How does a helical binder cover exposed hydrophobic side chains on β-strands while satisfying the charged groups beside them? That is the problem posed by this site on an AlpA family transcriptional regulator from Rhodobacterales, where leucine and isoleucine lie among arginines.

Target sequence: MKQIADERLLTRKEVEEAFGLSKRFLELAAVNGGGPIMIKIGRSVRYRASDIRSWIDDHAVKSTSQLPGLAR

Starting 75-residue minibinder: GLSREEQMSELLSKYVDRNAEKIGEARASFLRENHALVVRSLAADNENFEENARSLREDIAAGEAEARRRGLPLS

Structure prediction before any mutation:
């Protein structure tokens, strides 16, 4: 269920709480690539809620494998 | 004195102006077009406000130093 406005900027903690993508996954993806689009402001990192949803949709459609970094 | 949002607003504007080439036109345009939203997000992060502000000040200083080394005008 969609509870967060598309334009809202989320910290890694907020992404984990709202979408279940772990903070550890997001940190590793920032180093290795392959994660949601990340907005860097200095050393601060934010994610647009719409970008998180787009990433989940892309990975949920393409694979029967469990998505990387989803927290249960 | 300036509120946390006013401080962050000034820092964000200067960060973008001094670092546009490094961060890229797409990110610079995004940060300018969404200035208030970004400022609010950074300023509302109470646990990390001082670190967020310090990070921007350091990047402003680095951008200014780089421009001087390359002989580029400051924007």
């Amino acid at each position: 269920m969609k509870q967060i406005a598309d334009e809202r900027l989320l910290t890694r903690k907020e992404v984990e709480e709202a979408f279940g993508l772990s903070k550890r996954f997001l940190e590793l993806a920032a180093v290795n690539g392959g994660g949601p689009i990340m907005i860097k402001i200095g050393r601060s990192v934010r994610y647009r809620a719409s970008d998180i949803r787009s990433w989940i949709d892309d990975h949920a459609v393409k694979s029967t494998s469990q998505l990387p970094g989803l927290a249960r | 004195g300036l509120s946390r949002e006013e401080q962050m607003s000034e820092l964000l504007s200067k960060y973008v102006d001094r670092n546009a080439e490094k961060i890229g036109e797409a990110r610079a345009s995004f940060l300018r077009e969404n200035h208030a939203l970004v400022v609010r997000s950074l300023a509302a992060d109470n646990e990390n406000f001082e670190e967020n502000a310090r990070s921007l000040r350091e990047d402003i200083a680095a951008g200014e130093a780089e421009a001087r080394r390359r002989g580029l005008p400051l924007s």

Every structure and effect on binding here comes from computational prediction, not from laboratory measurement.

Initially, the binder's helix 2 lies across target L9, I39 and I41, helix 1 reaches target I41 and G42, and helix 3 meets target R43 and S44. Each candidate alters the template, meaning the best design so far.

## Candidate 1: V38A

Q: Does V38A tend to improve or spoil binding?

A: It tends to improve predicted binding, and becomes the template. On helix 2, valine rests against target L9 and I41, which alanine only grazes. Binder L31 now reaches target I41, and binder S41 hydrogen-bonds to the target's L9 backbone, although binder D59 loses its salt bridge to target R43. The smaller residue may let the helix settle closer.

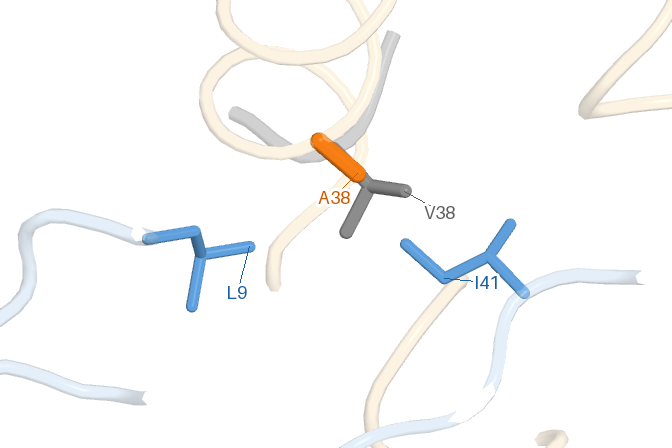
V38A beside target L9 and I41, with the old side chain gray, the new orange and target residues blue. Dashes in these pictures mark polar contacts in a single prediction; a bond that most other predictions lack is treated as absent in the text.

## Candidate 2: A38Y/S41D

Q: True or false: with A38Y/S41D, the binder falls short of the template.

A: True, predicted binding is far worse, and no reliable placement emerges. Tyrosine may crowd target L9 and I41, while aspartate may disrupt serine's hydrogen bonds to target L9 and R46. Their effects cannot be separated here.

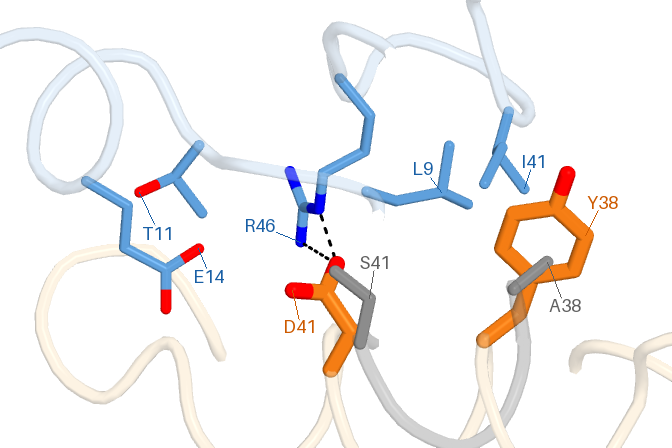
A38Y/S41D with target L9, T11, E14, I41 and R46.

## Candidate 3: N52W

Q: Is N52W likely to strengthen binding?

A: No, it is predicted to weaken it. On helix 3, asparagine hydrogen-bonds to target S44, whereas tryptophan merely leans against it. Bulk seems a poor substitute for a polar partner.

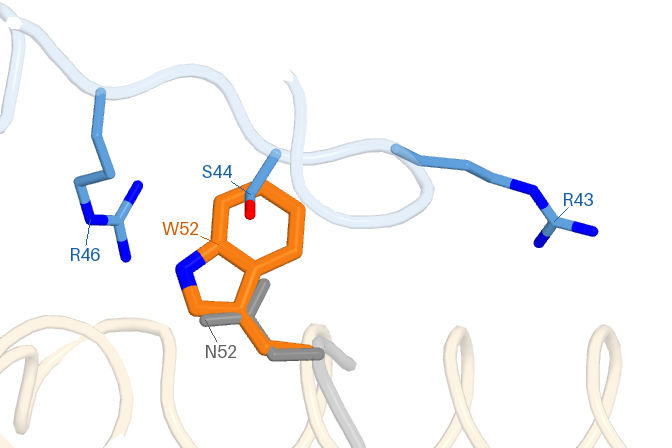
N52W with target R43, S44 and R46.

## Candidate 4: F30V/S41Y

Q: Would you expect F30V/S41Y to help or harm binding?

A: It greatly harms predicted binding, leaving the docking uncertain. Valine probably cannot match phenylalanine's reach from helix 2 across target L9, I39 and R48, and tyrosine may not fit serine's space. Either could be responsible.

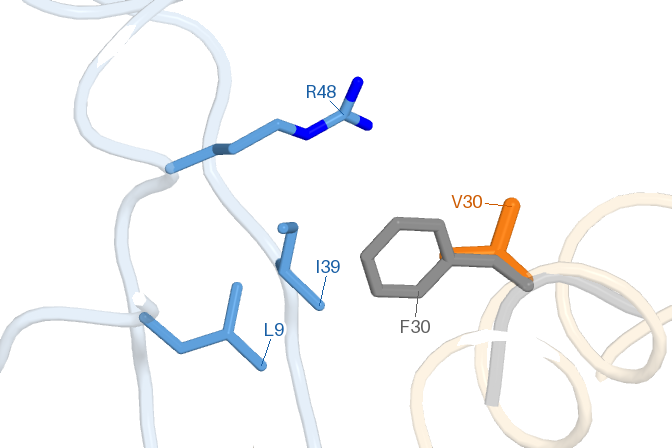
F30V laid onto the earlier design's pose, with target L9, I39 and R48.

## Candidate 5: A36D

Q: True or false: A36D makes the binder hold less well.

A: False, modelled binding is about the same, and the template stays. Neither residue at this helix 2 position steadily touches the target, which may explain why a charge is tolerated.

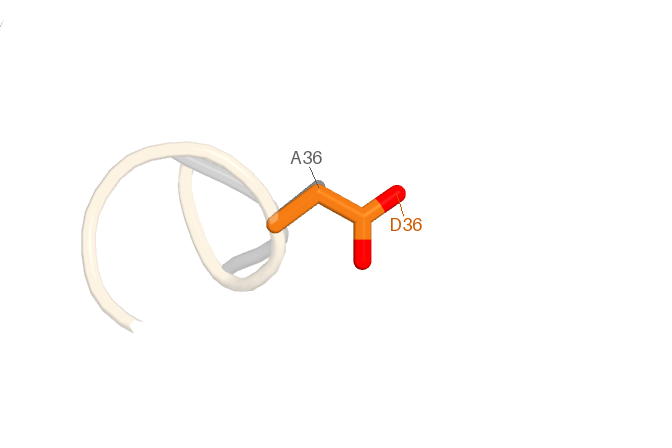
A36D, with no target residue close enough to draw.

## Candidate 6: L37P

Q: Is L37P likely to tighten binding?

A: Yes, by prediction, and it joins the template. Both residues contact target E7 from helix 2. Binder S41 now nestles against target L9, and binder D59 regains target R43. Those gains also accompany the neutral A36D, so contacts alone do not explain this. Proline's rigid ring may favorably shape the backbone.

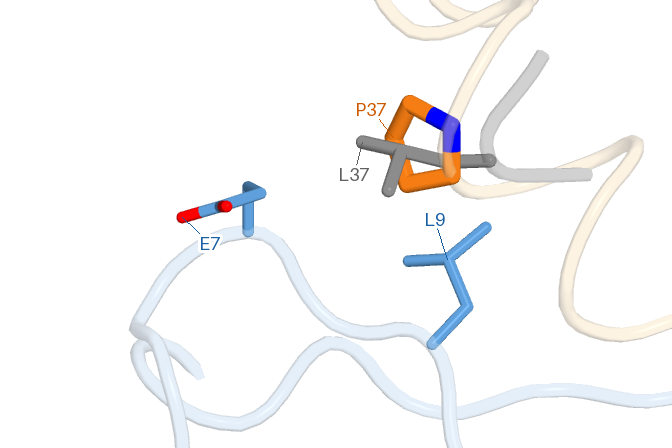
L37P with target E7 and L9.

## Candidate 7: S41N

Q: Can you tell me whether S41N improves or spoils binding?

A: It badly spoils computed binding. Asparagine keeps serine's hydrogen bonds to target R46 and the L9 backbone, even adding one to target E14. However, its packing against L9 disappears, as does binder D59's salt bridge. A compact fit may matter more than an extra bond.

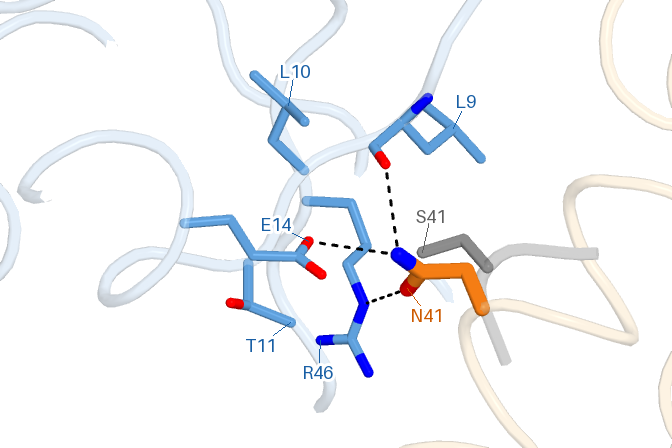
S41N with target L9, L10, T11, E14 and R46.

## Candidate 8: K14L/R40E

Q: True or false: K14L/R40E binds less well than the template.

A: False, it is predicted to bind about as well, and is not kept. These positions, on helices 1 and 2, make no lasting target contact before or after. Binder D59 loses target R43 at no apparent cost.

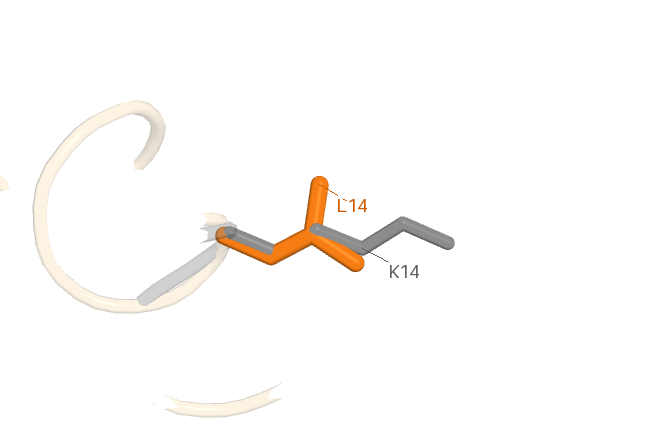
K14L, with no target residue near enough to show.

## Candidate 9: L42I

Q: Should we expect stronger binding from L42I?

A: No, the prediction is weaker binding. Leucine on helix 2 presses against target I41; isoleucine does too, and also meets target R46. No lost contact explains the decline, but branching nearer the backbone may fit less comfortably.

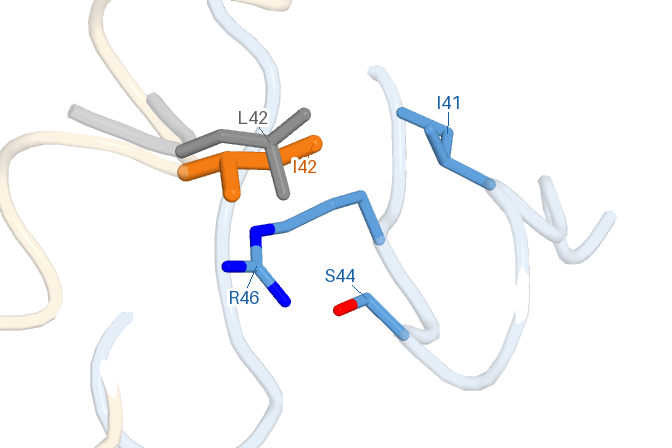
L42I with target I41, S44 and R46.

## Candidate 10: L42Y

Q: Does L42Y tend to help or hurt?

A: It hurts modelled binding severely. Tyrosine keeps leucine's contact with target I41, hydrogen-bonds to that residue's backbone and reaches target S44 and R46. The added contacts do not account for the result; perhaps accommodating the ring strains the interface.

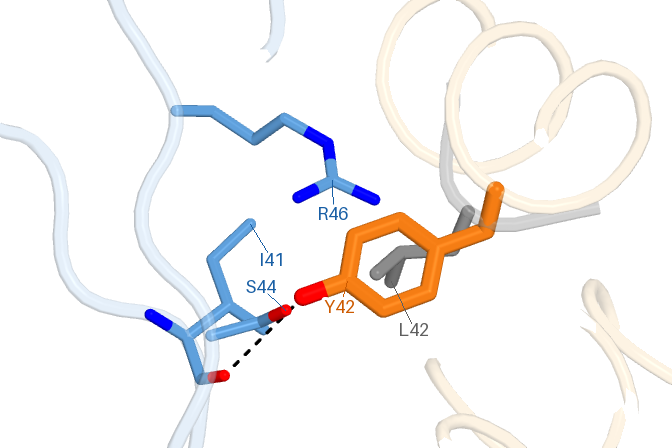
L42Y with target I41, S44 and R46.

## Candidate 11: Y15Q/R27W

Q: True or false: Y15Q/R27W loosens the binder's hold.

A: True, predicted binding falls sharply, with no dependable arrangement. In the template, Y15 on helix 1 covers target G42 and hydrogen-bonds to its backbone, while R27 on helix 2 brushes target K40. Losing the ring over glycine, replacing the arginine, or both may be responsible.

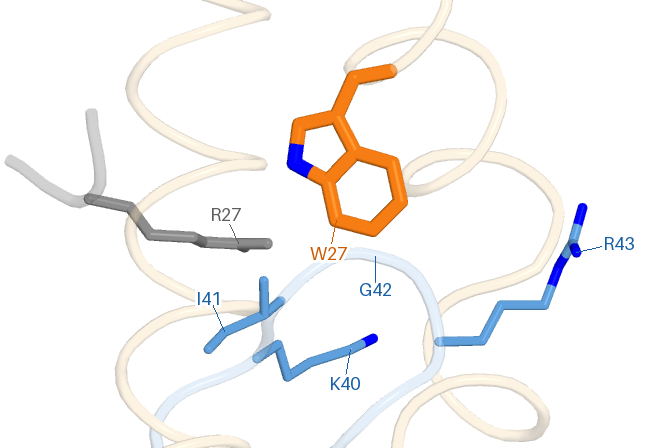
R27W laid onto the earlier design's pose, with target K40, I41, G42 and R43.

## Candidate 12: A38M

Q: Is A38M likely to strengthen binding?

A: No, expected binding is far weaker, and the binder's placement becomes unclear. Alanine only skims target L9 and I41, yet that apparently leaves little spare room. As alanine also beats valine, methionine probably wedges the surfaces apart.

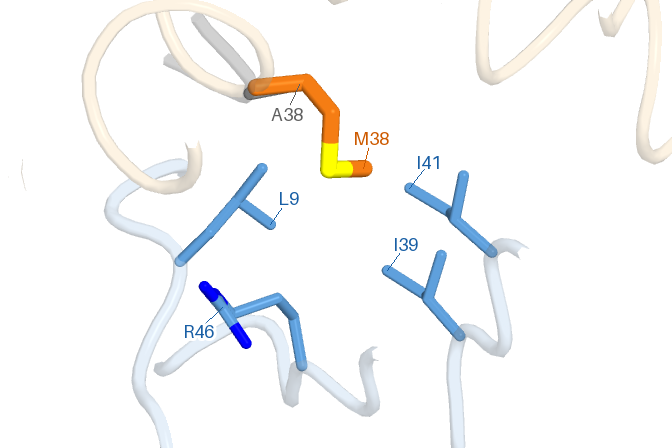
A38M with target L9, I39, I41 and R46.

## Candidate 13: L42N

Q: Would L42N improve binding or spoil it?

A: It greatly spoils predicted binding, and no convincing complex forms. Asparagine is roughly leucine's shape but polar, so it probably makes a poor cover for the target's hydrophobic I41.

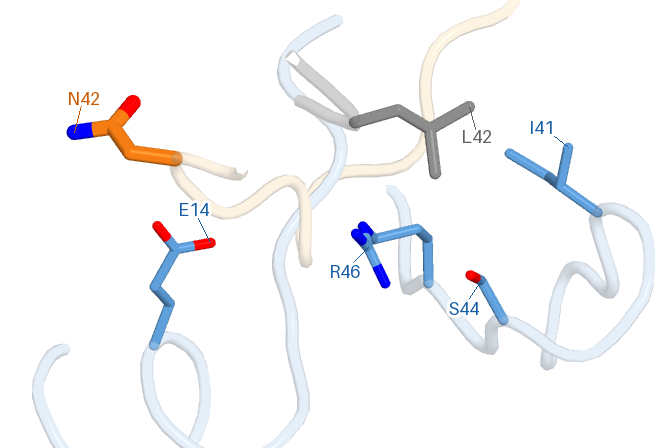
L42N laid onto the earlier design's pose, with target E14, I41, S44 and R46.

## Candidate 14: R27Q

Q: True or false: with R27Q, the binder no longer binds as well.

A: True, computed binding is much poorer. Arginine's glancing contact with target K40 gives way to faint ones with target M38 and I39. Binder P37 and D59 lose their partners, while binder F30, S55 and L56 gain contacts. Arginine may help orient the binder, though its own contact explains little.

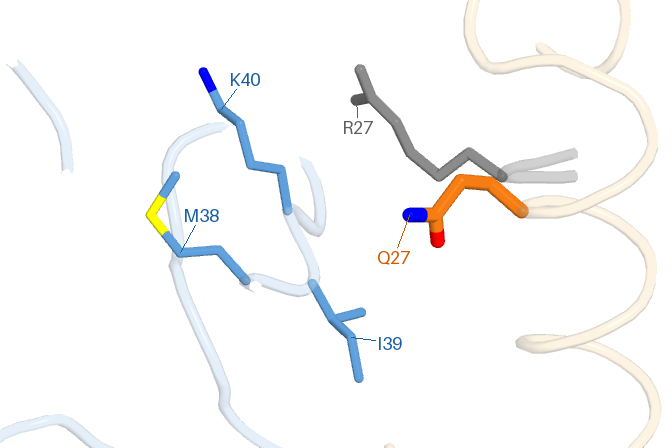
R27Q with target M38, I39 and K40.

## Candidate 15: S55W/L56Q

Q: Is S55W/L56Q likely to bind more strongly?

A: No, it is predicted to bind more weakly. On helix 3, tryptophan stays against target R43 but loses serine's hydrogen bond to it. Glutamine grazes target I41, whereas leucine grazes target G42. The lost bond or the added polarity could be the cost.

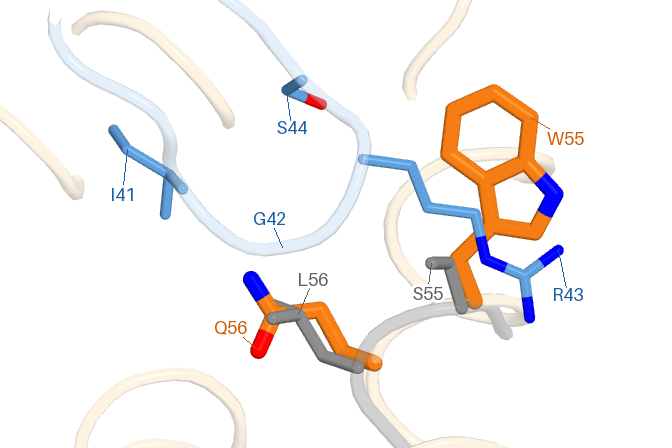
S55W/L56Q with target I41, G42, R43 and S44.

## Candidate 16: A44G/N46V

Q: Does A44G/N46V tend to improve or spoil binding?

A: It improves modelled binding, and both changes enter the template. Neither position steadily contacts the target, before or after, so contacts offer no explanation. Where helix 2 gives way to a loop, they flank binder D45 and might together adjust how it meets target R46.

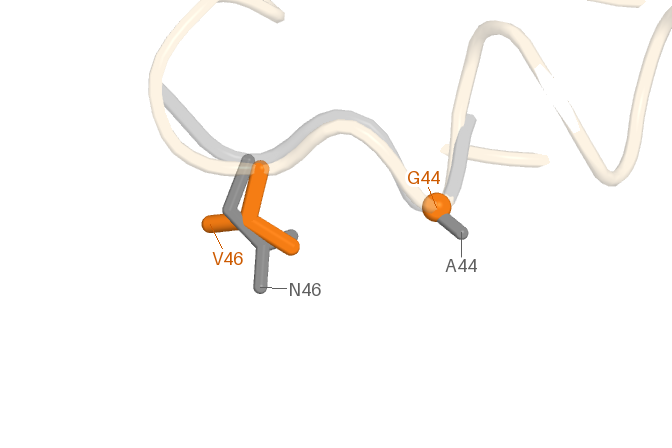
A44G/N46V, with no target residue close enough to draw.

## Candidate 17: S75P

Q: True or false: S75P weakens binding.

A: False, predicted binding hardly differs, and the template stands. The binder's last residue lies in a loop without a steady target partner, whether serine or proline.

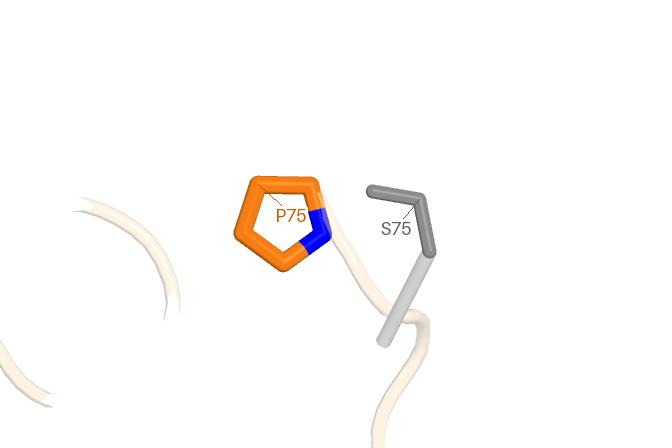
S75P, with the old binder laid onto the new pose and no target residue near enough to draw.

## Candidate 18: S55Q

Q: Is S55Q likely to strengthen binding?

A: No, it is predicted to be neutral, so serine stays. Both side chains lie against target R43, suggesting either polar residue serves. Binder Y15 loses contact with target I41 without evident penalty.

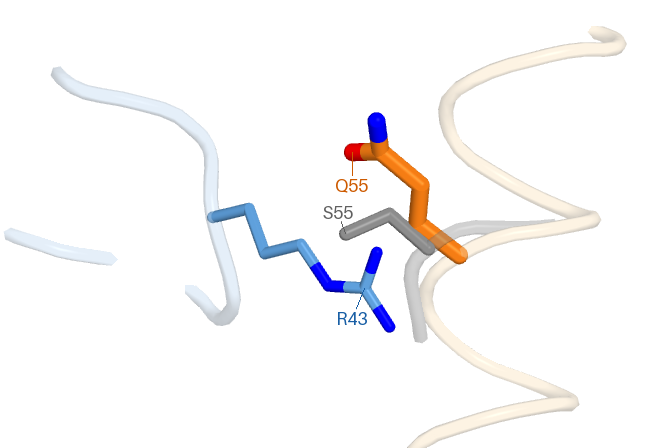
S55Q with target R43.

## Candidate 19: L31F

Q: Would you say L31F helps or harms binding?

A: It harms computed binding. On helix 2, phenylalanine keeps leucine's contact with target I41 and adds target I39, while binder Y15 loses I41. That loss also accompanies the neutral S55Q, so crowding by the ring may be the likelier cause.

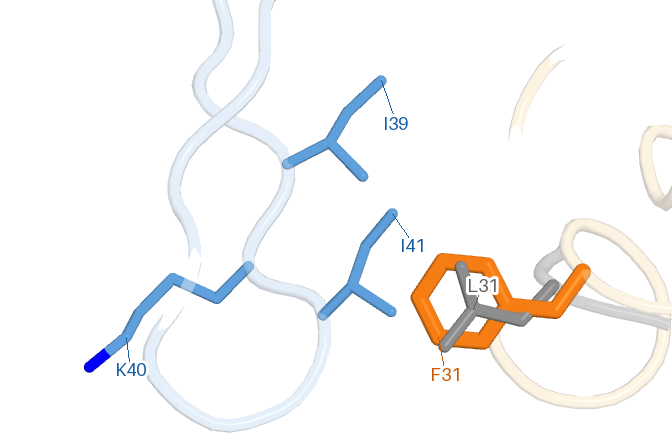
L31F with target I39, K40 and I41.

## The resulting design

The best design is candidate 16, carrying L37P/V38A/A44G/N46V. It is predicted to bind far better than the start, through a confidently modelled interface.

Final sequence: GLSREEQMSELLSKYVDRNAEKIGEARASFLRENHAPAVRSLAGDVENFEENARSLREDIAAGEAEARRRGLPLS

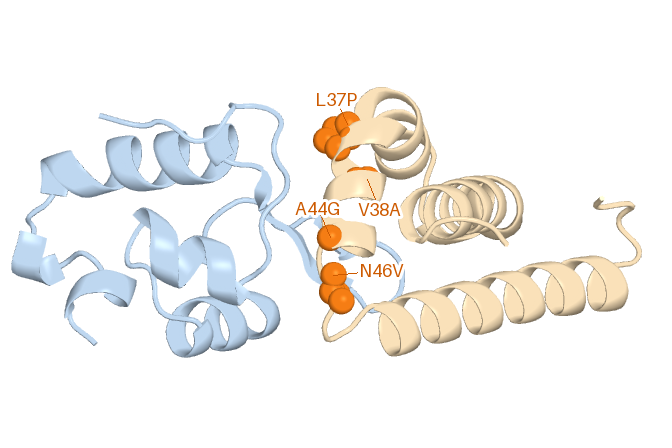
The final complex, with the target pale blue, the binder pale orange and side chains differing from the start as orange spheres.

What, then, does this target want? The predictions favor a close hydrophobic fit around target L9 and I41: leucines at binder positions 31 and 42, alanine at 38, and a compact, hydrogen-bonding serine at 41. They also favor binder R27, P37 and the G44/V46 pair. Binder Y15 covers target G42 and binder F30 covers target I39 and R48, though neither aromatic is tested alone.

Around that core, the modelled polar partners are binder N52 for target S44, binder D45 for target R46, and binder E58 for target R43, with the two acids untested. Binder position 55 accepts serine or glutamine. The predictions discourage larger residues at binder positions 31, 38, 41 and 52, and altered branching, bulk or polarity at 42, even when the replacement makes more contacts.